Binder mutations against a gammaproteobacterial ABM domain-containing protein

The target is an ABM domain-containing protein from Gammaproteobacteria, with this sequence: MTDPRRHSVKTVTLTGFIQIPDADLEAVTEELINHKLLTRQESGCLKFEVTQCNNDPHRFDVYEVFCGQSAFEAHQRRVKASHWGKITANASRHYTVTPPLQTGE

The starting minibinder, which serves as the first parent, has this sequence: ESLEDYLGIDFDKLSDEEIEKFAKEFRKFSKKNFPKQRKEFGLDEELEDLEWLKKFAAKMAQYYDKAGKRKEQDFFARMHVRVRDVLRKR

No experiment stands behind the structures or binding outcomes here; all are computed predictions.

Does mutating binder Gln73 to Ala make the binder–target association less stable? Yes, it is predicted to become much less stable. Gln73, in the binder's fifth helix, hydrogen-bonds to the target's Arg40. Alanine has no side-chain group that can accept that bond and keeps no lasting hold on the target, which suggests that this polar link matters a great deal.

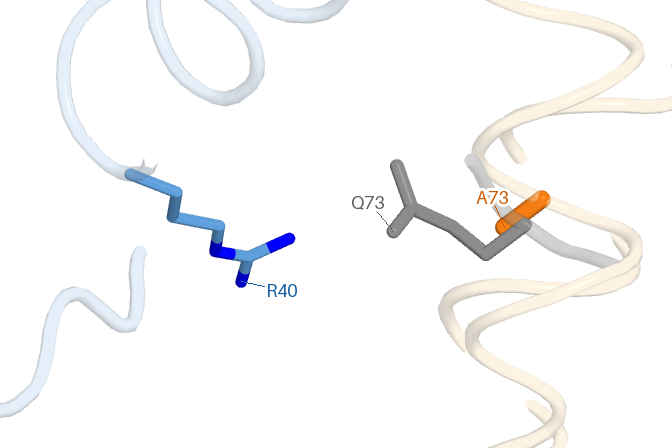
Binder Gln73 to Ala beside target Arg40, with the old side chain gray, the new one orange and target residues blue, as in all the close-ups. In every panel, a dashed line is a polar contact in that particular model; the description keeps to bonds found in a majority of the models.

Is Ala77 to Leu, in the same binder helix, likely to be harmful to binding? Yes, it is predicted to be very harmful. Ala77 only grazes the target's Ile33 and Leu37, and with leucine the binder cannot be placed reliably on the target. A larger hydrophobic group might seem to suit those neighbors, but there may be no room for it.

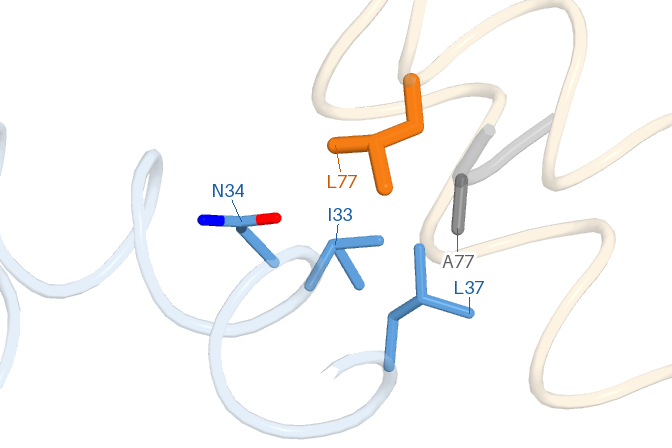
Binder Ala77 to Leu, with target Ile33, Asn34 and Leu37.

If the parent acquires Arg78 to Tyr, which way would binding move? Sharply downward, the prediction says. Arg78, also in the fifth helix, rests against the target's Leu37. Tyrosine keeps that contact and adds a hydrogen bond to the target's Gln41, so the contacts do not explain the loss. An extra hydrogen bond is no guarantee of a better design.

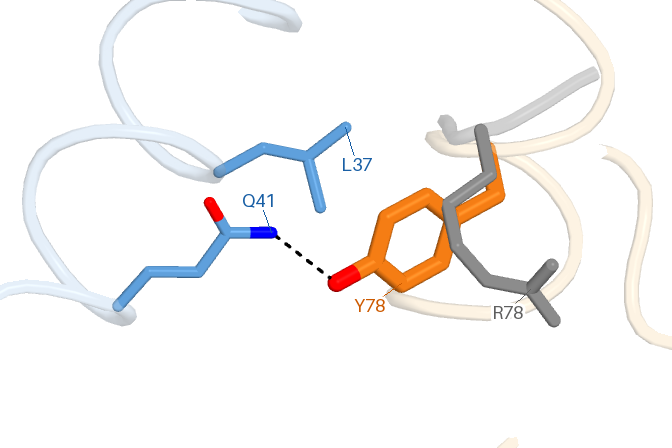
Binder Arg78 to Tyr, with target Leu37 and Gln41.

Does His80 to Ile weaken binding? Yes, predicted binding is far weaker. From the binder's fifth helix, His80 lies against the target's Glu30 and Ile33, whereas the isoleucine variant has no dependable bound arrangement. Isoleucine branches close to the backbone and may be unable to cover the surface that the flat ring covers.

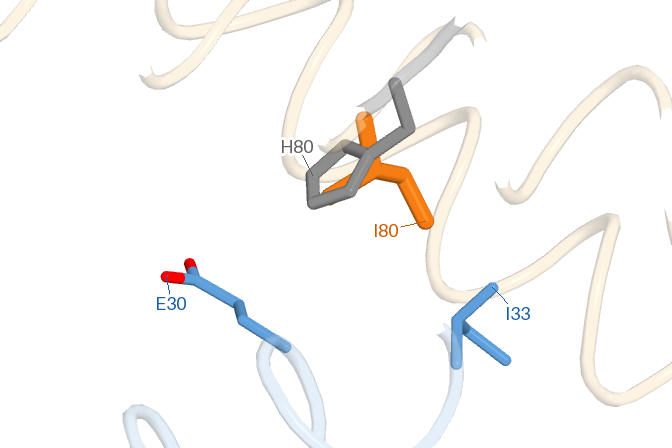
Binder His80 to Ile, with target Glu30 and Ile33.

Would Asp65 to Gln destabilize the association? Yes, the modelled complex is much less stable. Asp65, in the binder's fourth helix, forms salt bridges with the target's Lys36 and Arg40, although it also sits near the like charge of the target's Glu49. With glutamine, the way the binder docks becomes uncertain. Losing the attraction to the basic residues probably costs more than relief from Glu49 can repay.

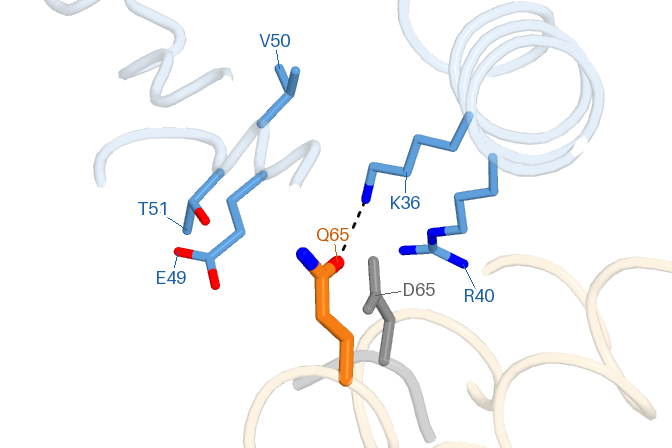
Binder Asp65 to Gln, with target Lys36, Arg40, Glu49, Val50 and Thr51.

Is His80 to Phe likely to harm binding? No, it is predicted to be beneficial. Phenylalanine meets the same target residues as histidine, Glu30 and Ile33. It keeps a flat ring while being more hydrophobic, which plausibly suits Ile33 and the carbon stem of Glu30. Given the isoleucine result, shape appears to matter along with hydrophobicity. The Phe80 variant becomes the parent.

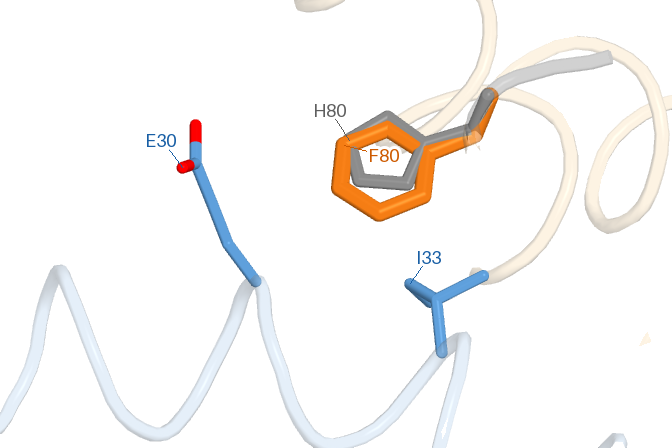
Binder His80 to Phe, with target Glu30 and Ile33.

Suppose this parent acquires Arg78 to Lys: where does binding go? Probably nowhere, as predicted binding stays about level. Lysine leans on the target's Leu37 as arginine does, and both offer a long, flexible chain with a positive tip. With nothing gained, the parent keeps Arg78.

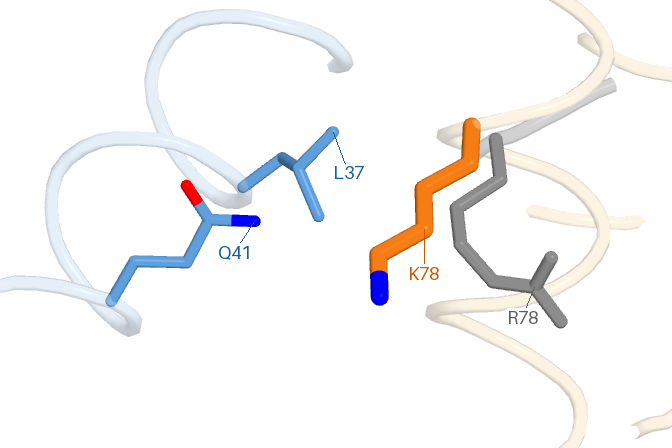
Binder Arg78 to Lys, with target Leu37 and Gln41.

Does Ala77 to Gln weaken binding? Yes, by a large margin in the prediction. Alanine's light touch on the target's Ile33 and Leu37 gives way to a complex whose geometry cannot be trusted. A polar replacement and a hydrophobic one have now fared alike, so size is the likeliest problem at this position.

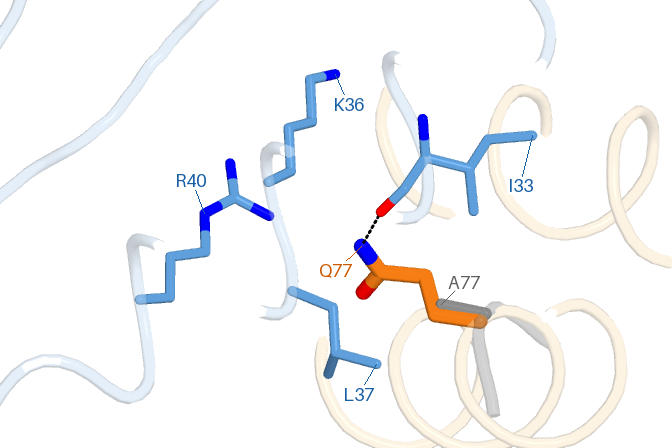
Binder Ala77 to Gln, with target Ile33, Lys36, Leu37 and Arg40.

Do Gln62 to Leu and Asp65 to Trp together make the association less stable? Yes, it is expected to be far less stable. In the parent's fourth helix, Gln62 brushes the target's Thr29 and Ile33, while Asp65 pairs with the target's Lys36 and Arg40. The variant finds no convincing placement. Replacing the acid with a bulky neutral ring is a plausible cause, but the effects of the two mutations cannot be separated.

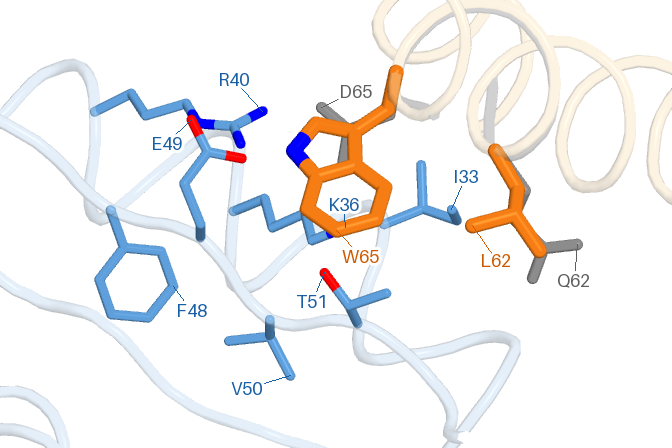
Binder Gln62 to Leu and Asp65 to Trp, overlaid on the parent's pose, with target Ile33, Lys36, Arg40, Phe48, Glu49, Val50 and Thr51.

Is Val81 to Tyr likely to be harmful? Yes, the computed harm to binding is large. Val81, in the binder's fifth helix, sits against the target's Asn34. Tyrosine does too, but the hydrogen bond from binder Gln73 to target Arg40 disappears. The big ring may shift the helix enough to disturb a contact two turns away.

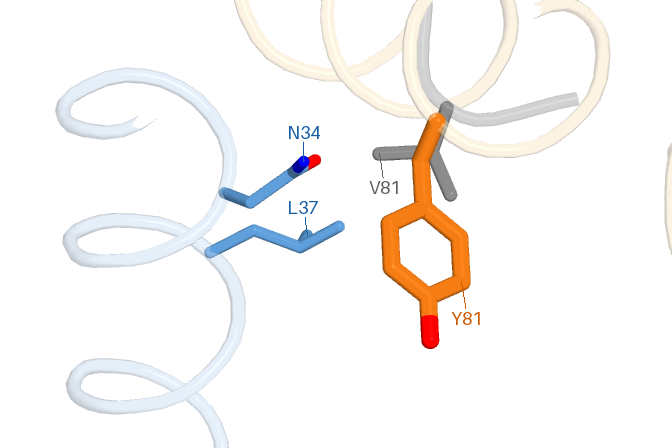
Binder Val81 to Tyr, with target Asn34 and Leu37.

If the parent instead takes on Val81 to Asn, which way does binding move? Downward in the prediction, though less steeply than with tyrosine. Asparagine retains valine's contact with the target's Asn34 and adds a hydrogen bond to it. That bond may not repay the cost of taking a polar group out of water. Together the two variants suggest that a compact, nonpolar side chain fits best.

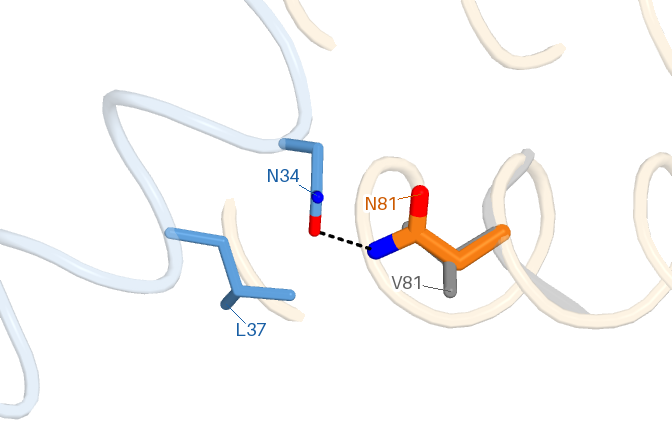
Binder Val81 to Asn, with target Asn34 and Leu37.

Does Ala61 to Leu weaken binding? Yes, it is predicted to weaken it greatly. Ala61, in the binder's fourth helix, just reaches the target's Ile33, and leucine makes fuller contact there. However, binder Asp65 loses its salt bridges to the target's Lys36 and Arg40 and also leaves the vicinity of Glu49. Leucine seems to act as a wedge, gaining local packing at the expense of the charge pairs one turn along.

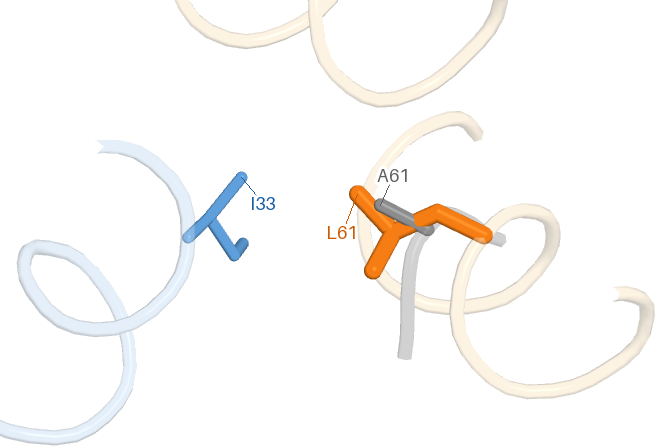
Binder Ala61 to Leu, with target Ile33.

Does Asp65 to Glu leave the association less stable? Yes, predicted stability falls. Glutamate preserves the salt bridges with the target's Lys36 and Arg40, remains near Glu49 and also lies along Lys36, but binder Gln73 loses its hydrogen bond to Arg40. Keeping the charge is less costly than removing it, yet the longer side chain may upset the arrangement that lets binder positions 65 and 73 share the arginine.

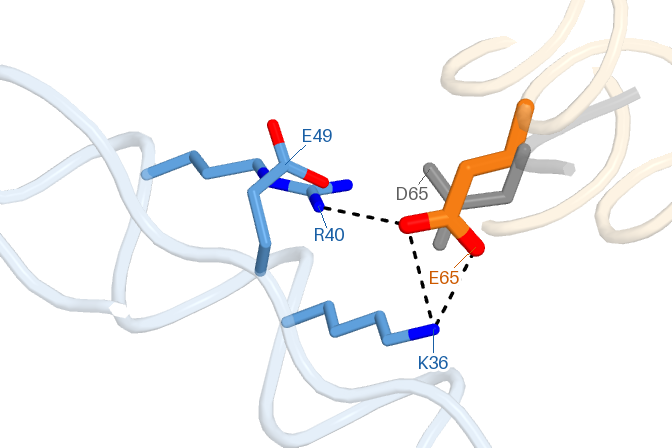
Binder Asp65 to Glu, with target Lys36, Arg40 and Glu49.

Is the combination of Arg70 to Glu and Gln73 to Asp likely to hurt binding? Yes, it is predicted to hurt it severely. Arg70, in the binder's fifth helix, forms a salt bridge with the target's Glu49 and lies against the target's Arg40 despite their like charges, while Gln73 hydrogen-bonds to Arg40. The variant has no reliable docking arrangement. The new acids might attract Arg40, but they would also gather negative charge near target Glu49 and binder Asp65. Neither mutation can be blamed alone.

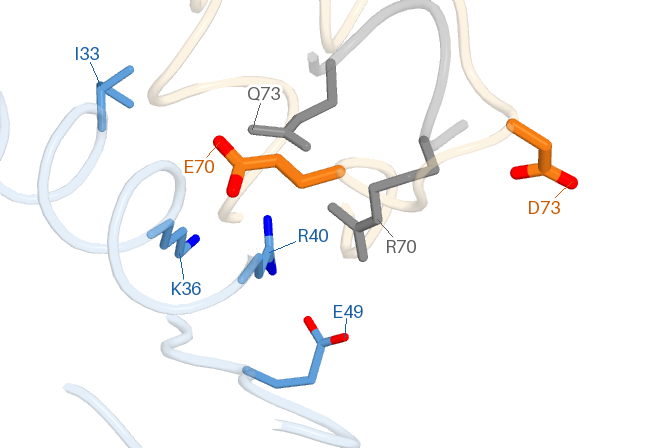
Binder Arg70 to Glu and Gln73 to Asp, overlaid on the parent's pose, with target Ile33, Lys36, Arg40 and Glu49.

With Glu1 to Gln and Lys66 to Arg added to the parent, which direction would binding take? Upward, according to the prediction. Position 1 lies in a loop at the binder's N-terminus and position 66 in its fourth helix, and neither touches the target consistently before or after mutation. The contacts therefore do not explain the gain, and it cannot be assigned to either mutation. Both are carried forward with Phe80 in the new parent.

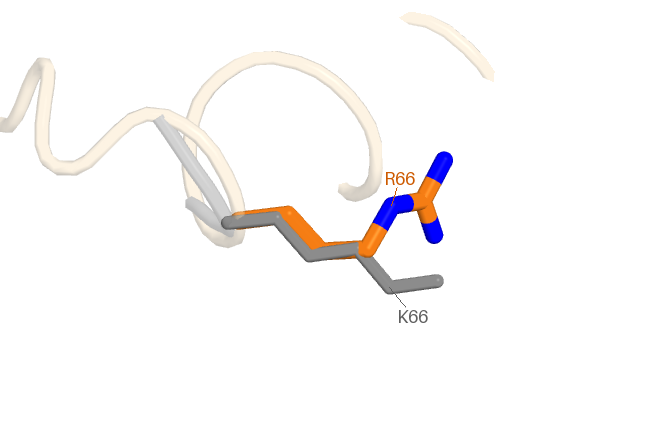
Binder Lys66 to Arg, with no target residue near enough to be drawn.

Does Arg78 to Asn weaken binding? Yes, modelled binding is weaker. Asparagine still touches the target's Leu37, as arginine does, so no lost contact accounts for the result. Its shorter, uncharged side chain may cover the leucine less well, and asparagine is generally less favorable in a helix.

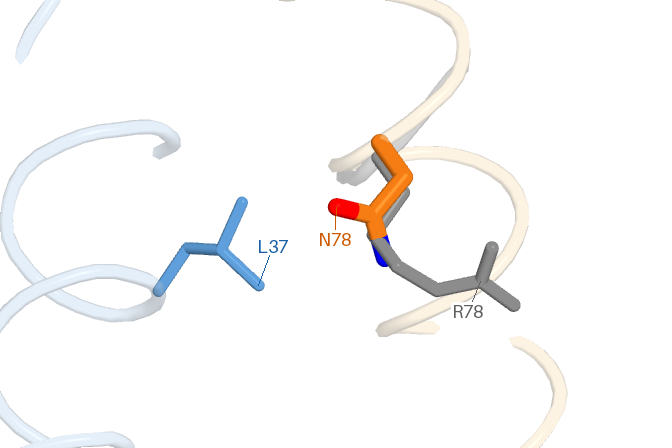
Binder Arg78 to Asn, with target Leu37.

Would Arg84 to Asn make the association less stable? Yes, much less stable in the prediction. Arg84, further along the binder's fifth helix, forms a salt bridge with the target's Glu31. Asparagine has neither the reach nor the charge for this and makes no persistent contact with the target. The salt bridge appears to be an important anchor for this end of the helix.

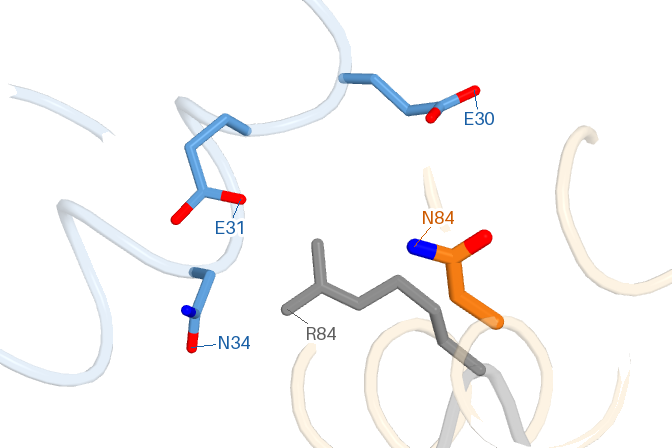
Binder Arg84 to Asn, with target Glu30, Glu31 and Asn34.

Is Arg78 to Lys likely to be harmful now that the parent carries Gln1 and Arg66? Yes, this time it is predicted to harm binding. Either side chain still meets the target's Leu37, and the contacts do not reveal why a previously neutral swap now costs something. The difference could reflect the changed parent or variability in the predictions. Arg78 stays.

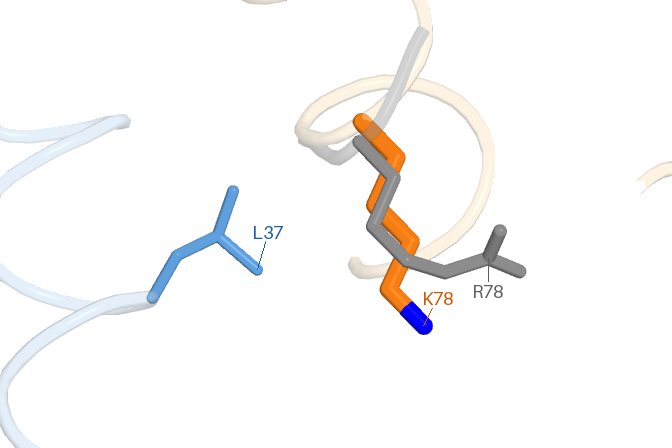
Binder Arg78 to Lys in the parent carrying Gln1 and Arg66, with target Leu37.

Were the parent to acquire Ala58 to Met, which way would binding move? Upward, by the computed result. Ala58, in the binder's fourth helix, makes only glancing contact with the target's Ile33. Methionine settles against both Ile33 and Glu30, the same target residues that binder Phe80 covers. Its flexible, unbranched chain probably fills available space, and the salt bridges of binder Asp65 survive, as they did not with leucine at position 61. The mutation is kept.

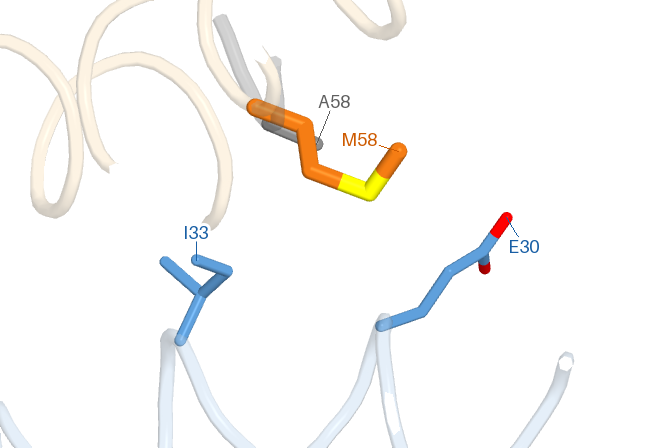
Binder Ala58 to Met, with target Glu30 and Ile33.

This variant is the best design overall, combining Glu1 to Gln, Ala58 to Met, Lys66 to Arg and His80 to Phe. It is predicted to bind far better than the starting design, and its interface is modelled with confidence.

Its sequence is: QSLEDYLGIDFDKLSDEEIEKFAKEFRKFSKKNFPKQRKEFGLDEELEDLEWLKKFAMKMAQYYDRAGKRKEQDFFARMFVRVRDVLRKR

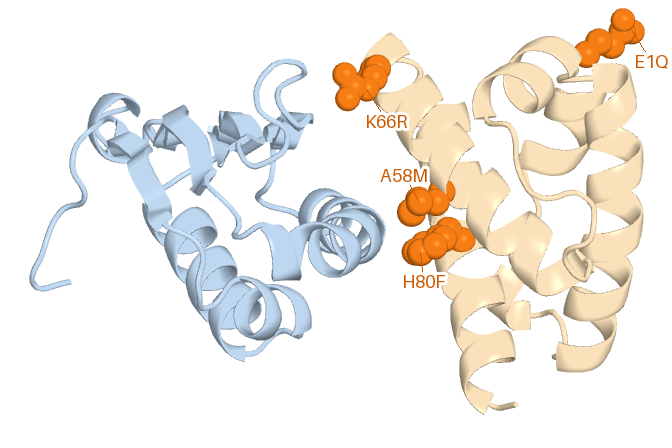
The whole final complex, with the target pale blue, the binder pale orange and side chains that differ from the start shown as orange spheres.

Against this target, the predictions favor nonpolar coverage of the helical surface at Glu30 and Ile33, supplied by a flat aromatic ring at binder position 80 and a flexible methionine at 58. They favor alanine at binder positions 61 and 77 and a compact valine at 81, opposite the target's Asn34. Arginine is the safest choice at binder position 78, over the target's Leu37.

Around that patch, the predictions favor precisely placed polar groups: a short acid at binder position 65 for the target's Lys36 and Arg40, glutamine at 73 to hydrogen-bond to Arg40, and arginine at 84 for the target's Glu31. Binder Arg70 pairs with Glu49 on a target strand, though its contribution is never tested alone. The predictions argue against added bulk at binder positions 61, 77 and 81, isoleucine at 80, removing the charge at 65 or 84, and placing acids at 70 and 73 together. They also warn against any new contact that comes at the price of the links to the target's Lys36 and Arg40.